Biochemist: The target is a DUF5678 domain-containing protein from Oscillatoriales: MSYNTPEDFINAADQELMRQDWKAAWKVATEGLQHFPDHAELQKYAYILAPPKVTSVNRGGHPEIRANREWLQKHRAEYRGRWVGIKNGDLLAVGNSHDEIIAQVGSVKNTGILVTKVY

The starting antibody Fv, numbered sequentially along each chain, is: VH: EVQLVQSGAEVKKPGESLKISCKGSGYTSWVTLFGWVRQMPGKGLEWMGIILPIFSWARYSPSFQGQVTISADKSITTAYLQWSSLKASDTAMYYCARMELTFYGYLIALWGQGTLVTVSS VL: DIVMTQTPLSSPVTLGQPASISCRSSQSLVTIGGTNKLSWLQQRPGQPPRLLIYEASNRASGVPDRFSGSGAGTDFTLKISRVEAEDVGVYYCMQVYSTPRTFGGGTKVEIK

The two are predicted to dock like this:
Amino acid sequence: MSYNTPEDFINAADQELMRQDWKAAWKVATEGLQHFPDHAELQKYAYILAPPKVTSVNRGGHPEIRANREWLQKHRAEYRGRWVGIKNGDLLAVGNSHDEIIAQVGSVKNTGILVTKVY
Amino acid sequence: EVQLVQSGAEVKKPGESLKISCKGSGYTSWVTLFGWVRQMPGKGLEWMGIILPIFSWARYSPSFQGQVTISADKSITTAYLQWSSLKASDTAMYYCARMELTFYGYLIALWGQGTLVTVSS
Amino acid sequence: DIVMTQTPLSSPVTLGQPASISCRSSQSLVTIGGTNKLSWLQQRPGQPPRLLIYEASNRASGVPDRFSGSGAGTDFTLKISRVEAEDVGVYYCMQVYSTPRTFGGGTKVEIK
Repeated sequence: MSYNTPEDFINAADQELMRQDWKAAWKVATEGLQHFPDHAELQKYAYILAPPKVTSVNRGGHPEIRANREWLQKHRAEYRGRWVGIKNGDLLAVGNSHDEIIAQVGSVKNTGILVTKVY
Repeated sequence: EVQLVQSGAEVKKPGESLKISCKGSGYTSWVTLFGWVRQMPGKGLEWMGIILPIFSWARYSPSFQGQVTISADKSITTAYLQWSSLKASDTAMYYCARMELTFYGYLIALWGQGTLVTVSS
Repeated sequence: DIVMTQTPLSSPVTLGQPASISCRSSQSLVTIGGTNKLSWLQQRPGQPPRLLIYEASNRASGVPDRFSGSGAGTDFTLKISRVEAEDVGVYYCMQVYSTPRTFGGGTKVEIK
């Protein structure tokens, strides 16, 4: 680790954001919090950049995540601008907000349901 | 279809101020970047700067630092490019772009239609 | 600033034939994670730019598969496998590796 201050971690996270590497930015911010747990701006970065709630038993490359990505790619034009709940490539809900999807599918904790806006 | 809509063409005199806008329909729940690009008549593209509204900061190309201000509204749906004192050399087409995060790192890049700014005596 | 150099400046192409555009950066665009932060944009006459390729090789949504990107590090290529009339315009590479983001000088593709 080459960073010695909270500002070093924030500057590194900003560089990753400018590269559009949001996962790398989140990792830098969370590493910063391990060293400076009470730093307010690092807490803000880690909170905002944290991946949205996804109930999955996997980390990248899992068939369910792949199936959901394929669904999104195939159906983007039809659902662009809407929110969806999908699981293992199957559409479970459509709505206009995260909360509307939750209202339709319930708690998503440990369910494998991805709740996302379609871009 | 999601699009970025920029404010209309402007004809101004040197020394006047100007604020142009770029508004998107459709919005992500995560992180959005707005960028501004200049294209002088008959020339290529020049990156001016970007704003990350949720963190309330902007970054500028050195050529534009101190020359313009990039801002966004609190709803993070609209970005602005502003001059306090226009020069004839500011005559150009100005484009905005919006980049958005997804759960899977997909990049969504939308471009506005452009705002022509003409600065002449 | 990272300098982006495009070749050729102009690429007149017979309809249905391939086109190839080169982009070279003054320094590596690869992140530690192995991602090349290079984008390709298309600007049709009288229109705003449009994203074609991001991260060197990923096609943006709605971009036909005749467009492909390749390369790594400092050398990148955009290929159009079969040029169509709608592909006329100027193509720019853009690095998103560091601030300020910078563009190549552009390559004009036209039908001869």

Structural biologist: All structures and binding effects discussed here are computed rather than measured.

Biochemist: What does heavy-chain L101V do?

Structural biologist: The predicted effect is neutral, so the starting design remains our baseline. In CDR-H3, leucine rests against target Trp22, while valine meets both Trp22 and Gln20 in a shifted pose. Heavy-chain Leu33 loses target Trp22 and heavy-chain Tyr104 loses target Ile65, perhaps offsetting that gain.

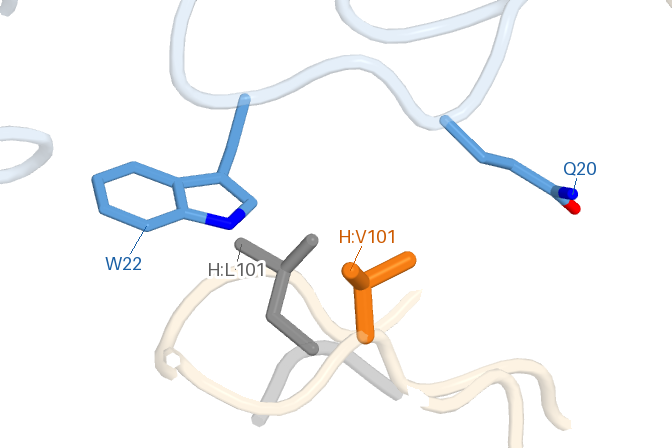
Heavy-chain L101V with target Gln20 and Trp22, showing the old side chain in gray, the new in orange and target residues in blue. Only one of the repeated predictions is pictured each time, with dashes for its possible hydrogen bonds; only those that persist from model to model count as bonds in the text.

Biochemist: And heavy-chain L101I?

Structural biologist: The calculation is again indifferent, and leucine stays. Isoleucine, similarly sized and nonpolar, keeps the contact with target Trp22. Light-chain Arg101 gains a hydrogen bond to target Gln20, while heavy-chain Phe55 loses target Lys44.

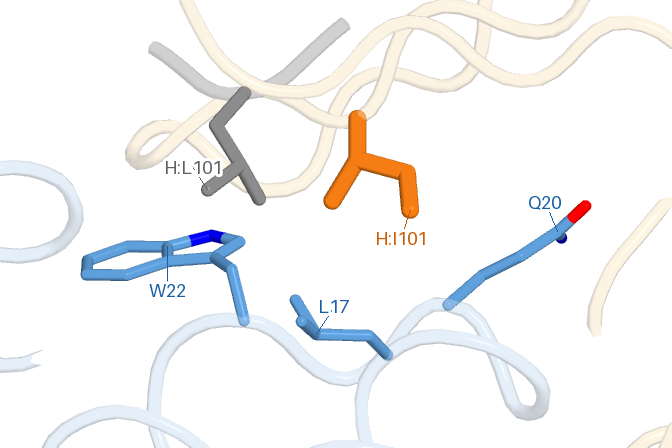
Heavy-chain L101I with target Leu17, Gln20 and Trp22.

Biochemist: How about heavy-chain F55M, in CDR-H2?

Structural biologist: It ranks level with the baseline, which stands. Phenylalanine spans target Leu17, Lys44, Tyr45, Ile48 and Leu49. Methionine keeps only Tyr45 and Ile48, though heavy-chain Trp47 picks up target Met18. A flexible hydrophobic side chain apparently suffices here.

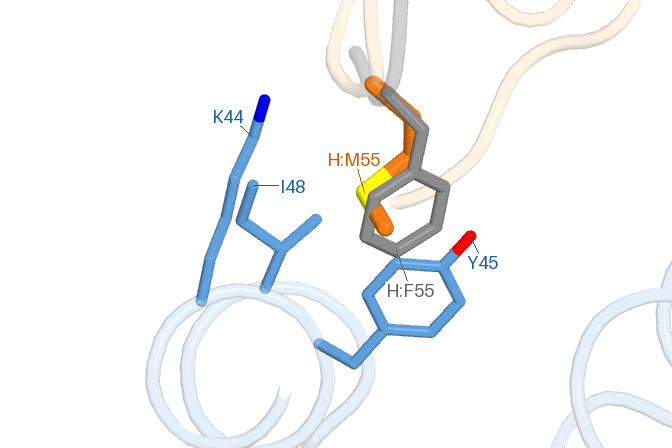
Heavy-chain F55M beside target Lys44, Tyr45 and Ile48.

Biochemist: What happens with heavy-chain W30P, in CDR-H1?

Structural biologist: This mutant is strongly favored by the calculation and becomes the baseline. Tryptophan lies along target Leu49 through Pro52 and hydrogen-bonds to the backbone of Ile48 and Ala50, whereas proline only grazes target Trp22.

The pose shifts: heavy-chain Trp47, Leu101 and Phe103 gain contacts with target Met18, Gln20 and Trp22, respectively, while heavy-chain Leu33, Met99 and Tyr104 lose target Trp22, Gln20 and Ile65. That exchange doesn't obviously explain so large a gain. Possibly removing the bulky ring, or stiffening the loop, lets the antibody settle better.

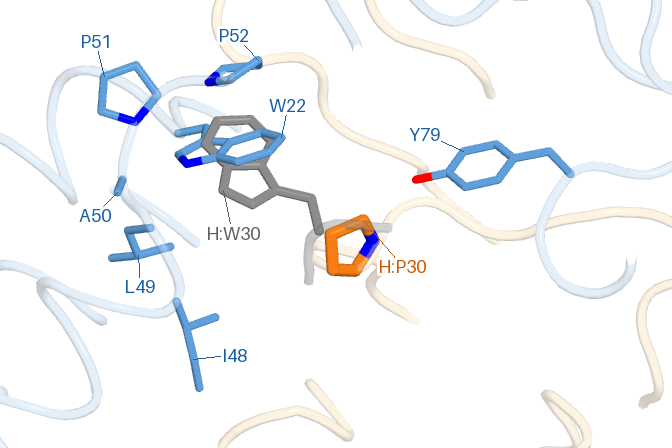
Heavy-chain W30P with target Trp22 and Ile48 through Pro52.

Biochemist: What about heavy-chain Y106L, in CDR-H3?

Structural biologist: Little changes in the prediction, so it isn't kept. Tyrosine only brushes target Gln104 in this baseline, and leucine has no consistent partner, so there seems little to lose. The pose moves, and light-chain Arg101 settles against target Gln20.

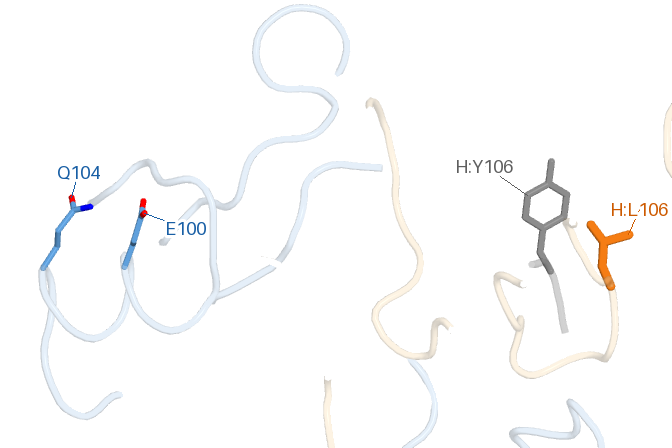
Heavy-chain Y106L with target Glu100 and Gln104.

Biochemist: And heavy-chain W57K, in CDR-H2?

Structural biologist: The predicted effect is positive, and it joins W30P in the baseline. Tryptophan hydrogen-bonds to target Asp14 and Tyr45 and leans on Asp14 and Met18. Lysine gives up Met18, keeps the Tyr45 bond and forms salt bridges with target Asp14 and Glu41. Its positive charge probably suits that acidic pair. As the pose adjusts, heavy-chain Leu33 and light-chain Thr99 replace heavy-chain Trp47 against target Met18.

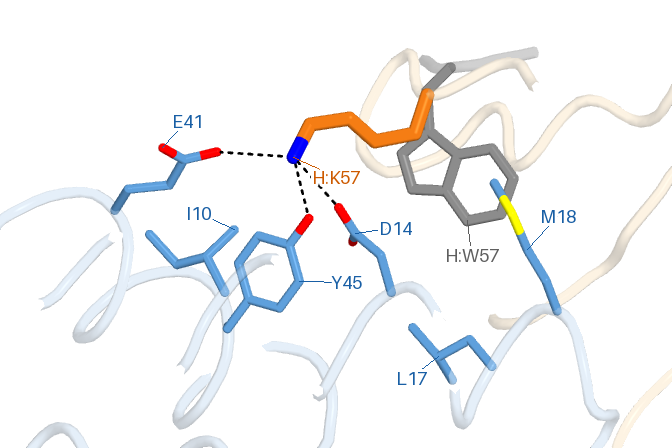
Heavy-chain W57K among target Asp14, Met18, Glu41 and Tyr45.

Biochemist: How does heavy-chain I108T fare?

Structural biologist: It comes out about even and is set aside. This CDR-H3 isoleucine has no persistent target contact, and threonine merely skims target Val94. Heavy-chain Val31 gains target Leu17 without evident benefit.

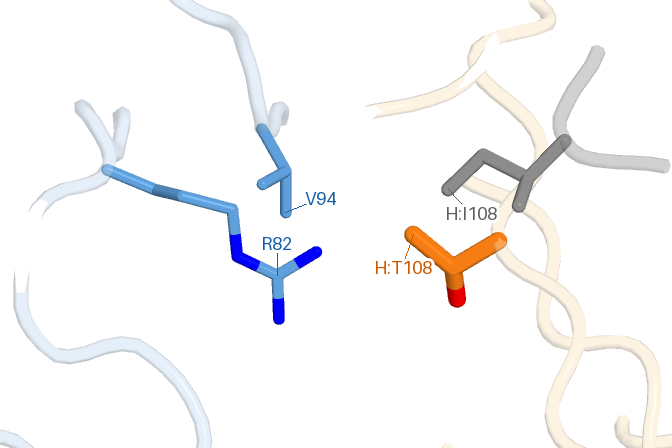
Heavy-chain I108T with target Arg82 and Val94.

Biochemist: What does light-chain Y97W do in CDR-L3?

Structural biologist: The calculation has no preference, so tyrosine remains. Both residues lie against target Arg19 and hydrogen-bond to it through their own backbone, which may explain why the ring can vary. Light-chain Thr31 loses its contact with that arginine.

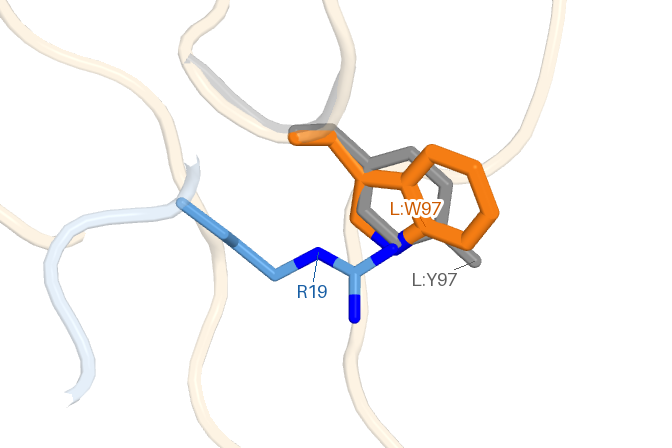
Light-chain Y97W beside target Arg19.

Biochemist: Suppose heavy-chain L101K is combined with light-chain S61T and R101I?

Structural biologist: That mutant is strongly disfavored and is dropped. In the baseline, heavy-chain Leu101 nestles against target Leu17, Gln20 and Trp22, and light-chain Arg101 hydrogen-bonds to target Gln20 and the Met18 backbone. Light-chain Ser61, in CDR-L2, has no stable contact. The mutant cannot be placed reliably, so its contacts are unknown. A charge in leucine's largely nonpolar site could be costly, but no substitution can be blamed individually.

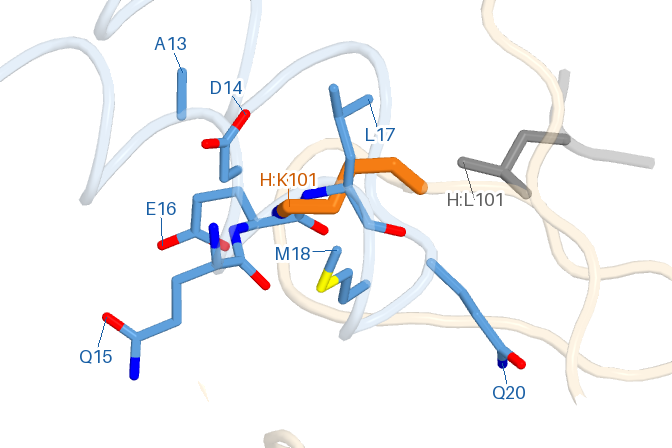
Heavy-chain L101K overlaid on the baseline pose, with target Ala13 through Met18 and Gln20.

Biochemist: And heavy-chain L52W and L101F with light-chain R101Q?

Structural biologist: Together they are predicted to be neutral, leaving the baseline unchanged. Heavy-chain Trp52 extends beyond leucine's partner, target Leu17, to Asp14, Tyr45 and Leu49. Heavy-chain Phe101 keeps that position's partners, and light-chain Gln101 retains the bond to the target Met18 backbone but not to Gln20.

In the shifted pose, heavy-chain Val31 and Leu33 reach target Leu17, but heavy-chain Phe55 loses target Leu17 and Leu49, and heavy-chain Ile50 loses target Met18. Packing seems mostly redistributed.

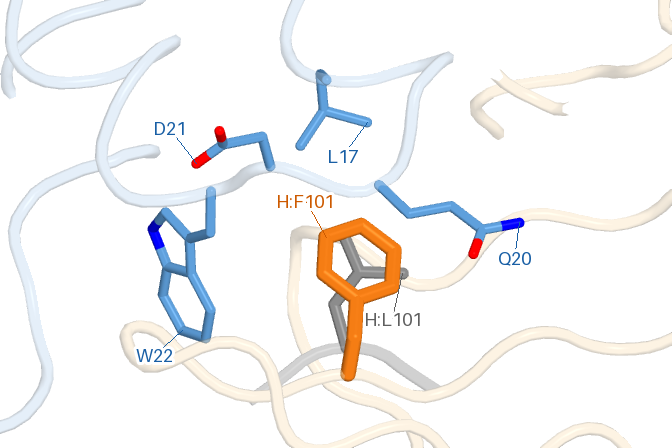
Heavy-chain L101F with target Leu17, Gln20, Asp21 and Trp22.

Biochemist: What about light-chain R101Y alone?

Structural biologist: It is neither favored nor disfavored, so arginine stays. Tyrosine at this CDR-L3 position preserves the hydrogen bond to the target Met18 backbone and drops the one to Gln20. Light-chain Val96 gains packing against that glutamine, perhaps compensating.

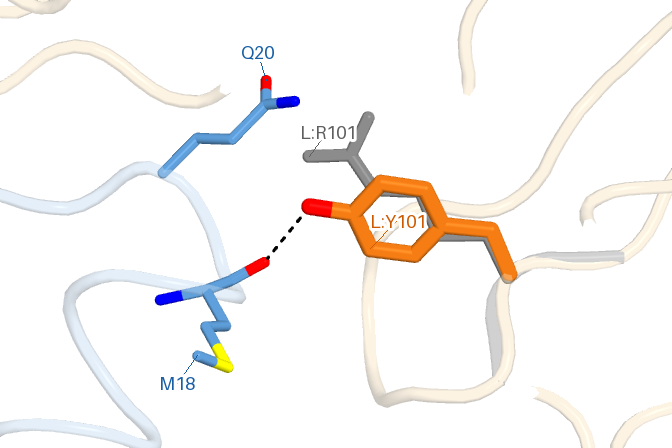
Light-chain R101Y with target Met18 and Gln20.

Biochemist: And light-chain V96W, in the same loop?

Structural biologist: The predicted effect is negligible, and valine is retained. Tryptophan turns glancing contacts with target Arg19 and Gln20 into fuller packing. Heavy-chain Ser29 and Pro30 gain target Trp22, and the proline also reaches target Ile48. However, heavy-chain Leu33, Phe55 and Leu101 lose target Met18, Lys44 and Trp22, respectively, so the changes may cancel.

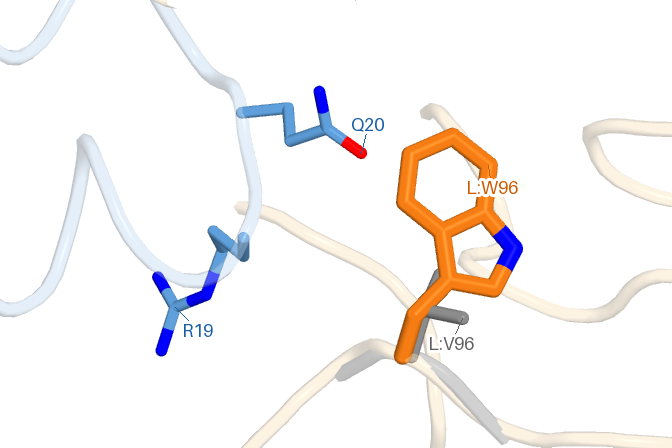
Light-chain V96W beside target Arg19 and Gln20.

Biochemist: How do heavy-chain K57H and T102Q fare with light-chain T99Y?

Structural biologist: The predicted effect is strongly negative, and the baseline holds. Histidine hydrogen-bonds to target Asp14 and Tyr45 but lacks lysine's salt bridges. Light-chain Tyr99 loses threonine's contact with target Met18, while heavy-chain residue 102 only brushes target Trp22 either way.

The pose shifts, and heavy-chain Leu33 also leaves target Met18, although heavy-chain Val31 gains target Leu49 and the heavy-chain Ile54 backbone bonds to target Lys44. Lost charge pairing and methionine packing are plausible causes, but they cannot be separated.

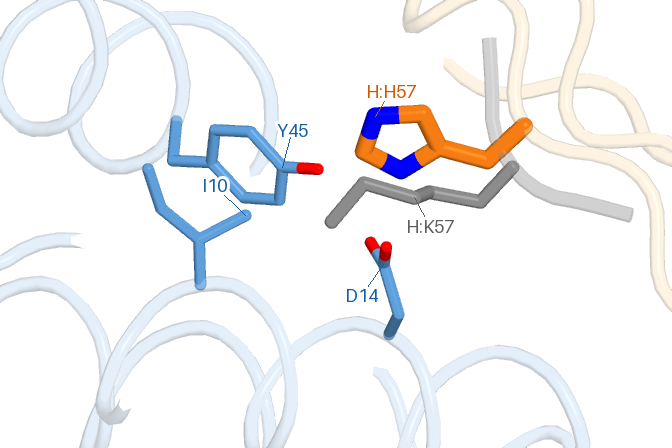
Heavy-chain K57H with target Ile10, Asp14 and Tyr45.

Biochemist: What about heavy-chain Y106L and I108E with light-chain Y97L?

Structural biologist: The calculation favors this mutant, making it the baseline. Neither heavy-chain position has a consistent partner beforehand; afterward, Leu106 just reaches target Gln20 and Glu108 still has none. Light-chain Leu97 keeps tyrosine's packing and backbone hydrogen bond with target Arg19.

Elsewhere, heavy-chain Glu100 gains a salt bridge to target Arg69, and heavy-chain Phe103 forms a backbone-to-backbone hydrogen bond with target Lys23. Heavy-chain Leu107 loses packing with target Gln20, as do light-chain Thr31 and Lys37 with target Arg19. The benefit may come indirectly through CDR-H3, but no single substitution earns the credit, and Y106L alone is neutral on an earlier baseline.

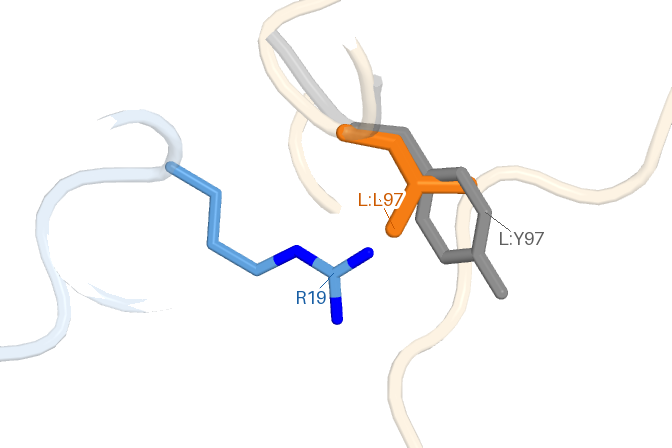
Light-chain Y97L beside target Arg19.

Biochemist: Which design ranks best overall?

Structural biologist: That one, carrying heavy-chain W30P, W57K, Y106L and I108E with light-chain Y97L. It is strongly favored over the start, with a confidently predicted interface: VH: EVQLVQSGAEVKKPGESLKISCKGSGYTSPVTLFGWVRQMPGKGLEWMGIILPIFSKARYSPSFQGQVTISADKSITTAYLQWSSLKASDTAMYYCARMELTFYGLLEALWGQGTLVTVSS VL: DIVMTQTPLSSPVTLGQPASISCRSSQSLVTIGGTNKLSWLQQRPGQPPRLLIYEASNRASGVPDRFSGSGAGTDFTLKISRVEAEDVGVYYCMQVLSTPRTFGGGTKVEIK

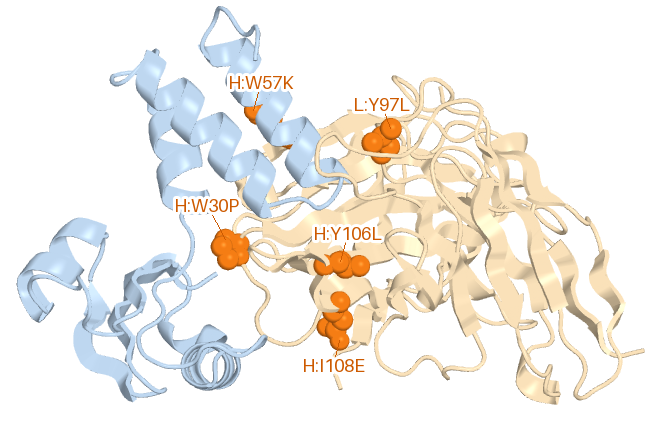
The final complex, with the target pale blue, the antibody pale orange and side chains that differ from the start as orange spheres.

Biochemist: So what does this target want from a binder?

Structural biologist: The predictions favor proline over tryptophan at heavy-chain position 30, and complementary charges: heavy-chain Lys57 facing target Asp14 and Glu41, with heavy-chain Arg59 and Glu100 paired to target Asp14 and Arg69.

They also favor hydrophobic coverage. Heavy-chain Leu33, Ile50, Leu52, Ile54 and Phe55 cover the target's helical surface around Leu17, Met18 and Ile48, while heavy-chain Val31, Leu101 and Phe103 surround target Trp22. Light-chain Lys37, Leu97 and Arg101 supply hydrogen bonds to target Met18 through Gln20.

Heavy-chain positions 55 and 101 accept other nonpolar side chains, and extra bulk at light-chain 96 or 97 brings no predicted gain. The combined mutants suggest avoiding a charge at heavy-chain 101, loss of the charge at heavy-chain 57, and loss of packing around target Met18, though none of those effects is isolated.